Improving a minibinder against protein NATD1

Target, protein NATD1: MLEIRHKDDGKKGEFYIGEEGHHLAEMAYTWAGENMLIIDHTVVEDELRGQSVGRKLLDQVVEMARSKNVKIIPLCPFSKSVFDKDQSIHDKIHEKEYMQFQHVDNQQKGEFYFDNEQGKRIAEISYLWHGEHQIIANHTWVDDSLRGQGIARQLLDTLVEFAREKQLKIVPTCSYVEVMFRRDKSFVDVKA

Starting binder: MTEEQARELFRRFMEYLRSKGARPSDEIMGRRFEEYFEEYGDLTLREFAAFLFVMFKQYAREYPDDVPPGTGLSDDAILDRLDEIVREILQ

Predicted structure:
Amino acid sequence: MLEIRHKDDGKKGEFYIGEEGHHLAEMAYTWAGENMLIIDHTVVEDELRGQSVGRKLLDQVVEMARSKNVKIIPLCPFSKSVFDKDQSIHDKIHEKEYMQFQHVDNQQKGEFYFDNEQGKRIAEISYLWHGEHQIIANHTWVDDSLRGQGIARQLLDTLVEFAREKQLKIVPTCSYVEVMFRRDKSFVDVKA
Amino acid sequence: MTEEQARELFRRFMEYLRSKGARPSDEIMGRRFEEYFEEYGDLTLREFAAFLFVMFKQYAREYPDDVPPGTGLSDDAILDRLDEIVREILQ
């Protein structure tokens, strides 16, 4: 039987298995203001693998967040992957409001974009067709007034869904898409 | 928070880390700041300071030679300094 222990000093904390100074598994978090916590990292030693220890640690963090009525930003890869797959715990994930992008495509090039109520373009991601099965992502842009709201990621996610639906590969020539494809392996199915 | 506030917080945080003997890569930390600000810029400056703390902790695990032991960079010291910088930026 695995005993999960908890320490929290008001600024950060962790749930862990083992002794202080000698953890066999842990999930650490940092408080972000009064209403949010950030899951920093998860470690599970090899001898504990195959027992769902990472998920059990995450369940403890989720239970704490529910009891304190706070939101979670799952920044470590393990926690992020669980949140992406399990909607039953989304009541505590910090979520951004998604924009509803417009789409145009003239079979030579296309774009996903958002115009504000005054008709001003404030966000776009554009692509060029390259044969029947590839698109070249050549431009990603977000107006300065929207910087820091995750809009560039929303544009990328939209383009990637389009590519998946059409069974396309994306050649990333704009710097944002190139960096994101290098960093995040979840895009491997659409990389050209 | 504003982009100017976030950049000032990051700049002063990097200065603090170096004053304690850490040698964080400008390229890697700068790239991560840009990526996180693009995704999480809707947070308050205080909330984003916690992000910078986590970002540095993750960096230090990946590049331990850039953060030698004995620097006085305890978690508490870092969090206290970030809180101080936030208060100064917000006046």

All structures and outcomes below come from a structural model, so they are plausible predictions that no experiment has checked.

1. The binder mutation R11N leaves predicted binding essentially unchanged. Position 11 lies in helix 1, where neither arginine nor asparagine keeps a steady contact with the target, so its length and charge probably matter little. The starting design remains the running best.

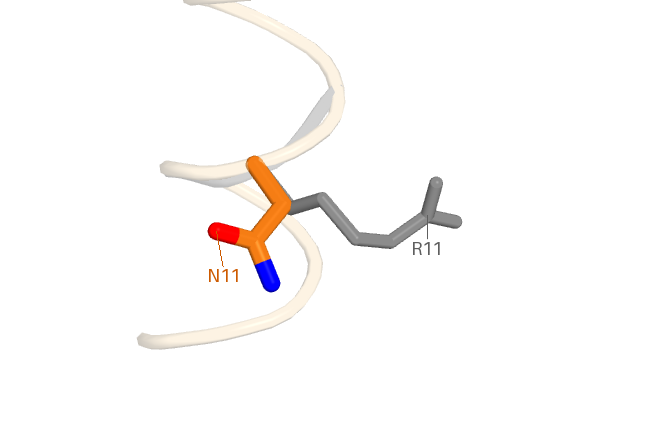
R11N, with the old binder laid onto the new pose, the old side chain gray and the new one orange; target residues, blue in close-ups, are too distant to appear here. The close-ups each come from a single predicted structure, whose polar contacts are dashed; a bond that most other predictions lack is treated as absent in the text.

2. With A77E, in helix 4, predicted affinity is about the same. Neither residue engages the target. Elsewhere, binder R32 comes near the like charge of target R183, with no evident net cost. The mutation is not kept.

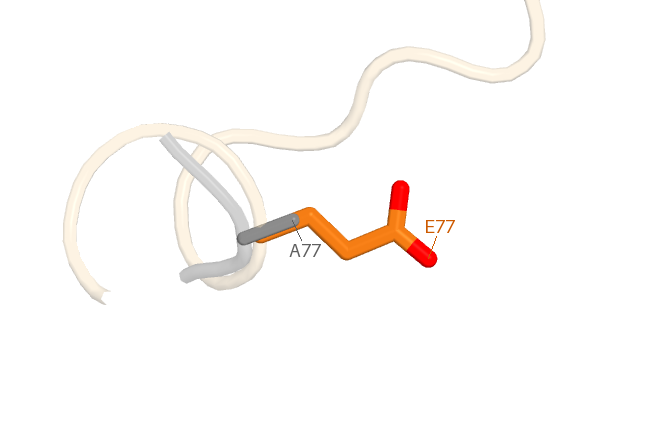
A77E, with no target residue near enough to be drawn.

3. The helix 2 mutant E39Q is predicted to bind more tightly. Glutamate and glutamine both make a backbone hydrogen bond with target K96, so the contacts do not explain the gain. Removing a charge from an acidic stretch of the binder may ease repulsion within it. This mutant becomes the running best.

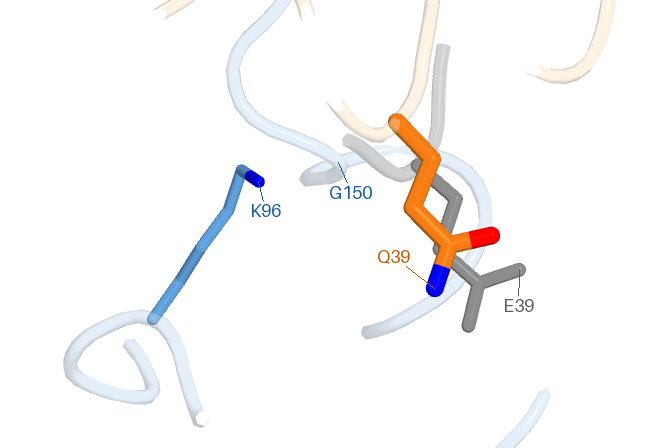
E39Q beside target K96 and G150.

4. E47Y, in helix 3, makes predicted affinity much lower. The glutamate rests against target A32 and M36, and tyrosine keeps these contacts while also reaching G33. However, binder R61 loses its salt bridge to target D40, and binder E35 stops packing against target R183. The bulky ring may shift how the binder sits, showing that an added local contact need not help the whole interface. The mutation is dropped.

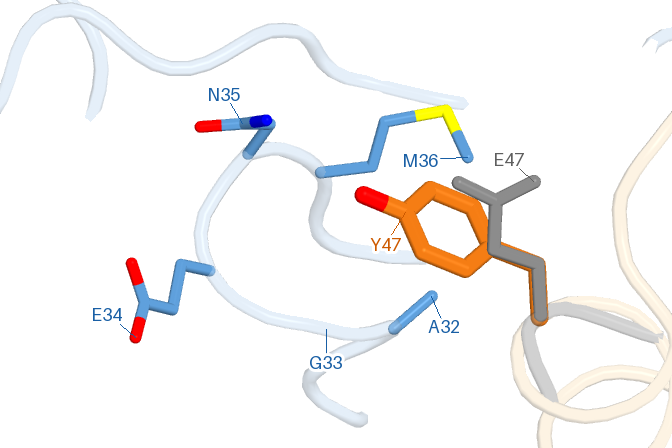
E47Y near target A32, G33, N35 and M36, with the old binder laid onto the new pose.

5. The helix 2 mutant E35Q is about level with the running best by the score. Glutamate packs against target R183 and forms a salt bridge with it, whereas glutamine has no lasting partner. Nearby backbone hydrogen bonds rearrange, and binder Y40 and D42 settle against target H94 and K96, respectively. Either these gains offset the loss or the salt bridge contributes little. E35 stays.

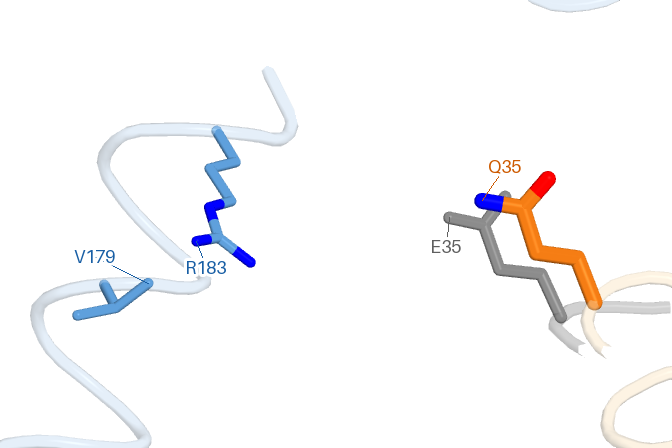
E35Q with target V179 and R183.

6. Predicted binding is reduced by A50M, in helix 3. Alanine sits against target A32, and methionine extends to target T30 as well. Binder V54 also gains contact with T30, but the salt bridge between binder D76 and target K12 disappears. A likely reading is that the helix lies too close to the target here to accept a longer side chain without moving. Alanine is retained.

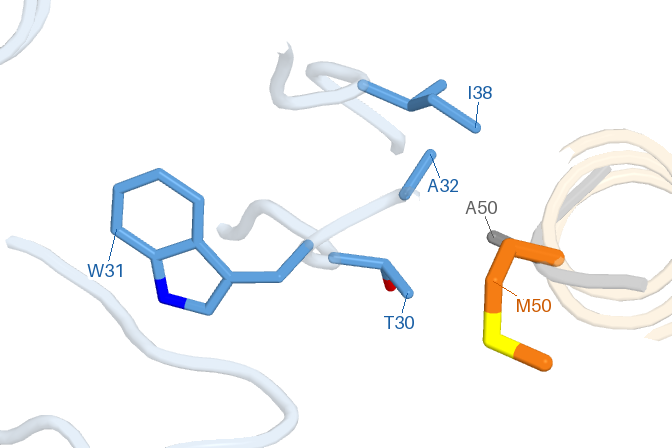
A50M among target T30, W31, A32 and I38.

7. The triple mutant E47Q, L73I and V86A is superior by the score. At position 47, glutamine keeps the contact with target A32 and trades packing against M36 for a hydrogen bond to N35. Binder positions 73, in a loop, and 86, in helix 4, have no steady target contact before or after.

Elsewhere, binder F37, E38 and Y40 gain contacts with target G148, K96 and H94, respectively. Binder G41 and D42 give up their backbone hydrogen bonds to target G148, and D42 loses its salt bridge to target K96. Although only position 47 touches the target, the other mutations could act through the binder's fold, so none can take sole credit. All three pass into the running best.

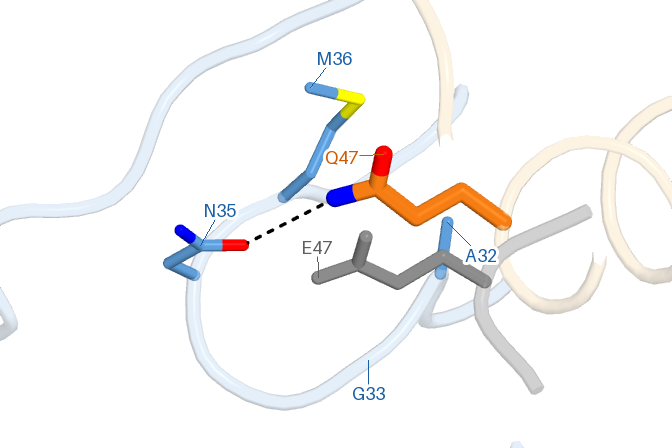
E47Q with target A32, G33, N35 and M36.

8. Together, F37H, D42S and R61N give a mutant predicted to bind far more weakly. In helix 2, histidine lies against target G148 as phenylalanine does. In the following loop, aspartate hydrogen-bonds to target H94 and leans on K96, while serine only grazes H94. In helix 3, asparagine loses both the arginine's salt bridge to target D40 and its packing against H41. Binder E38 and Y40 also lose their contacts with target K96 and H94. The shorter side chains at 42 and 61 are the likelier causes, but this mutant cannot separate the effects. None of the three is kept.

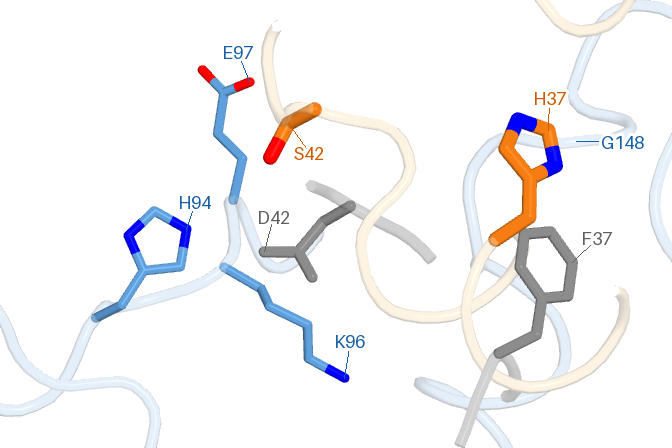
D42S and F37H with target H94, K96, E97 and G148.

9. For Q47L, predicted affinity is much lower. Leucine still touches target A32 but cannot make the side-chain hydrogen bond to N35. The neighbouring loop also rearranges: binder G41 and D42 regain backbone bonds to target G148 and D42 its salt bridge to target K96, while binder Y40 and D42 lose their hold on target H94. Since both tyrosine and leucine fare badly, position 47 seems to suit a slender, flexible side chain with a polar tip. Q47 stays.

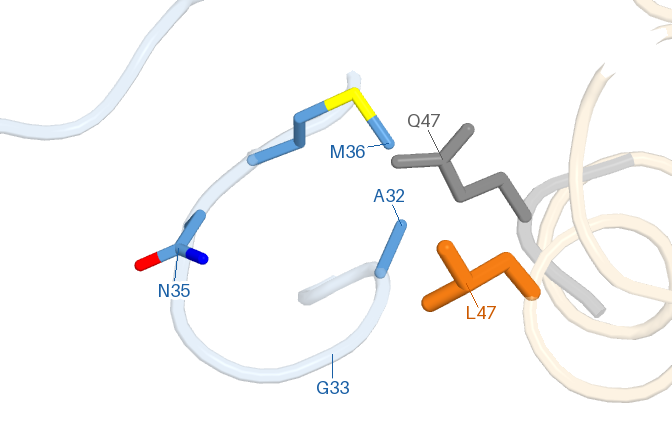
Q47L with target A32, G33, N35 and M36.

10. The helix 2 mutant Y36I is inferior by the score. The tyrosine packs against target L75, which the shorter, branched isoleucine apparently cannot reach. Binder D76 regains its salt bridge to target K12, but that seems not to repay the lost cover over a hydrophobic side chain. The running best keeps Y36.

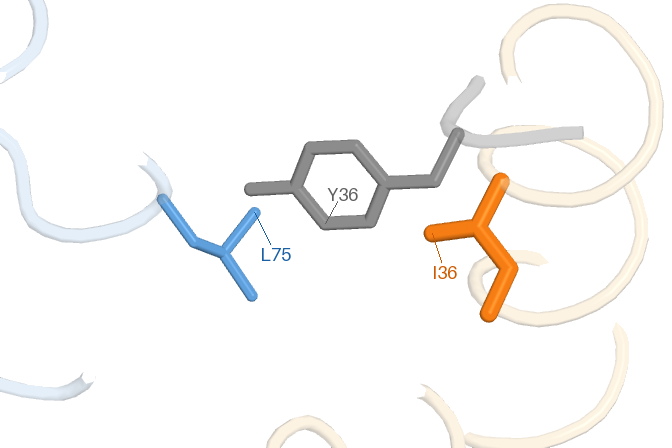
Y36I beside target L75.

11. V54Q, in helix 3, sharply reduces predicted binding. Valine nestles among target T30, I38, D40 and L75. Glutamine forms hydrogen bonds to T30 and D40 and still touches L75, but it loses I38, and binder L43 parts from target I73. Burying an amide means stripping water from it, and the new hydrogen bonds probably cannot pay for both this and the lost nonpolar packing. Valine is retained.

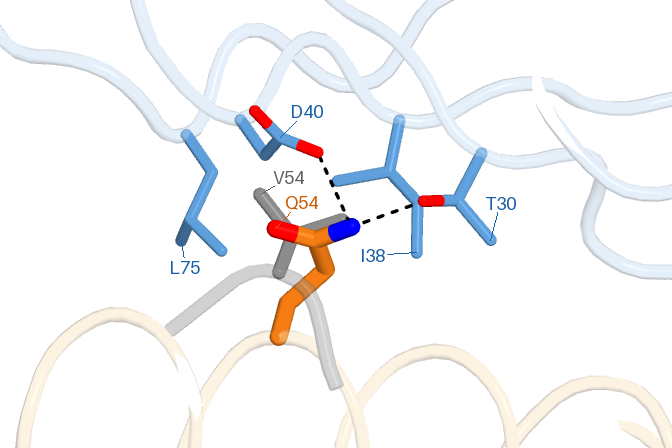
V54Q among target T30, I38, D40 and L75.

12. With R61Y, the binder is predicted to bind more weakly. Arginine pairs with target D40 and lies against H41, whereas tyrosine holds on to neither. This single mutation suggests that a long, positive side chain matters here, and that losing it may account for part of the decline in mutant 8. R61 stays.

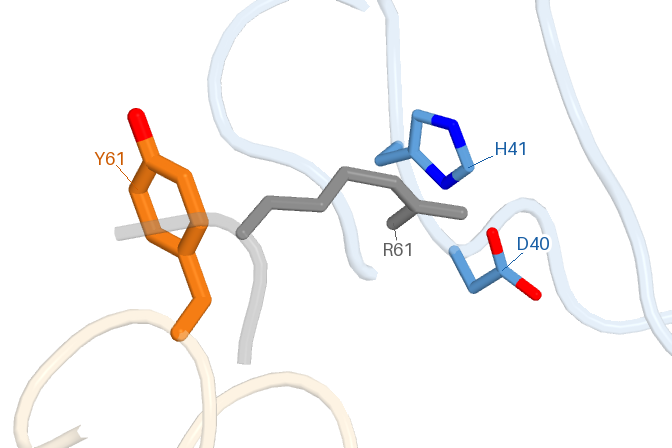
R61Y with target D40 and H41.

13. The combination of A50F, Q58I and D76I is far inferior by the score. In the running best, A50 touches target A32, Q58 in helix 3 hydrogen-bonds to the backbone of target D40 and packs against L75, and D76 in helix 4 sits near the like charge of target D9. The mutant cannot be placed reliably on the target, so its contacts are unknown. Crowding by phenylalanine would agree with A50M, and isoleucine cannot make the side-chain hydrogen bond of Q58, but neither explanation is tested alone here. The mutant is set aside.

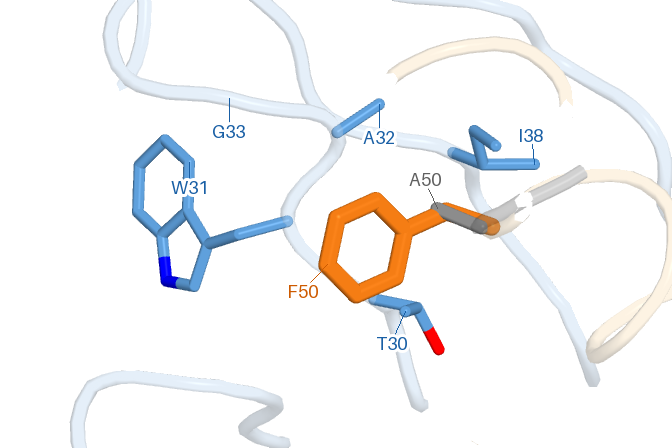
A50F near target T30, W31, A32 and I38, with the mutant laid onto the earlier design's pose.

14. Predicted affinity is higher with F51I, in helix 3. Both side chains pack against target I38, I73 and L75, so the position keeps its hydrophobic partners. Around it, binder Y40 reaches target L75, binder Q58 adds a hydrogen bond to the L75 backbone, and binder D76 pairs with target K12, although binder V54 leaves target T30. The smaller isoleucine may let its neighbours settle closer to the target. This mutant becomes the running best.

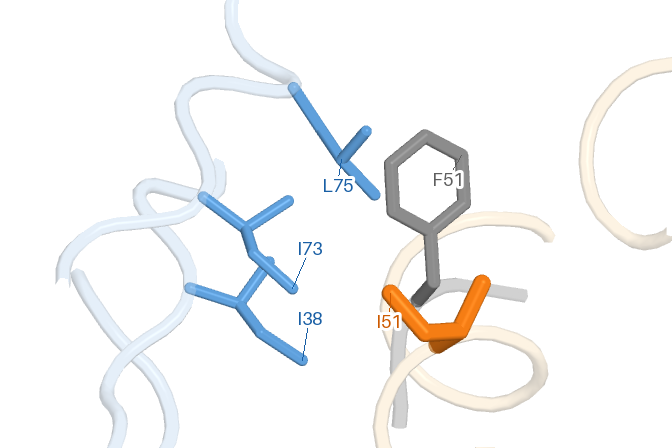
F51I against target I38, I73 and L75.

15. E3S, in helix 1, leaves predicted binding about unchanged. The salt bridge to target R147 gives way to packing against that residue and hydrogen bonds with the backbone of target S145 and R147. Binder M1, T2 and F37 also pick up contacts nearby. The exchange appears to be roughly even, and it is not carried forward.

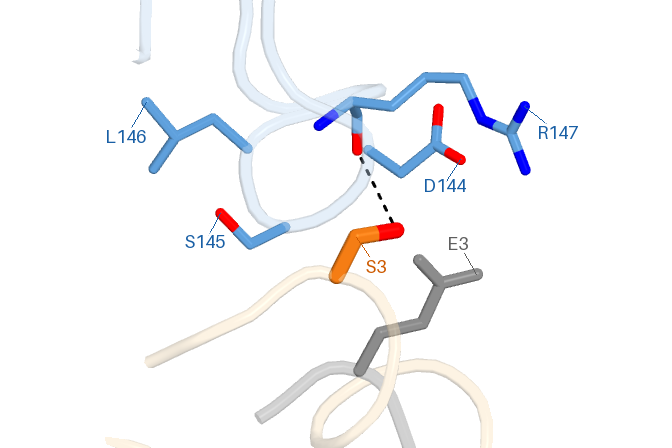
E3S with target D144, S145, L146 and R147.

16. The helix 2 mutant F37L is predicted to bind about as tightly as the running best. Phenylalanine rests on target G148, while leucine makes no steady contact, which suggests that this packing adds little. F37 is retained.

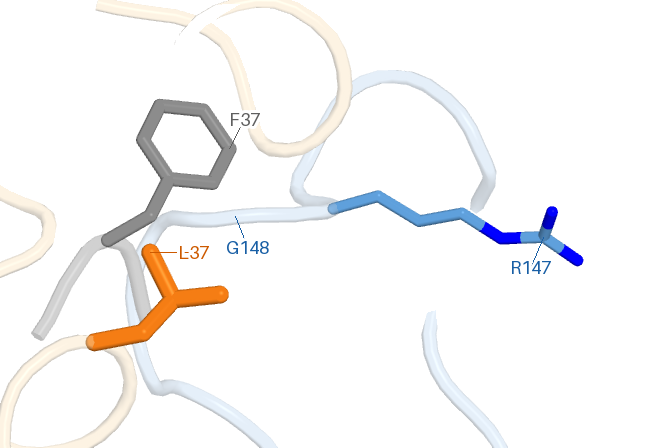
F37L with target R147 and G148.

The best design overall is mutant 14, which carries E39Q, E47Q, F51I, L73I and V86A. It is far superior to the starting design by the score, and its interface is predicted with confidence.

Final binder: MTEEQARELFRRFMEYLRSKGARPSDEIMGRRFEEYFEQYGDLTLRQFAAILFVMFKQYAREYPDDVPPGTGISDDAILDRLDEIAREILQ

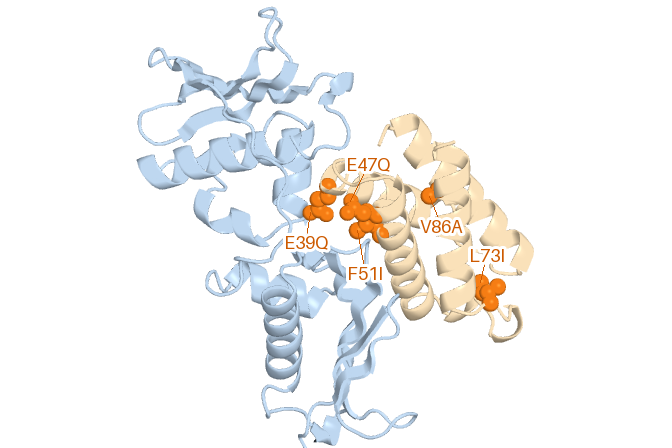
The final complex, with the target pale blue, the binder pale orange and the side chains that differ from the start as orange spheres.

The predictions favor a binder that covers the target's hydrophobic patch of I38, I73 and L75 with closely fitting side chains. Helix 3 supplies compact nonpolar residues, with isoleucine preferred to phenylalanine at 51 and valine to glutamine at 54. Tyrosine at 36 has the reach to cover target L75, and a small alanine at 50 suits the close approach to target A32. Binder Y40 and L43 also pack around the patch, though neither is tested by mutation.

Around this core, the predictions favor polar residues: arginine at 61 to meet target D40 and H41, a flexible polar residue such as glutamine at 47, and glutamine over glutamate at 39. Binder D42 and Q58 make hydrogen bonds that look worth keeping, although they are changed only alongside other mutations. Binder positions 3, 11, 35, 37 and 77 tolerate the substitutions tried. The changes to avoid are added bulk at 50, leucine or tyrosine at 47, a longer polar side chain at 54, a shorter branched one at 36, and loss of the arginine at 61.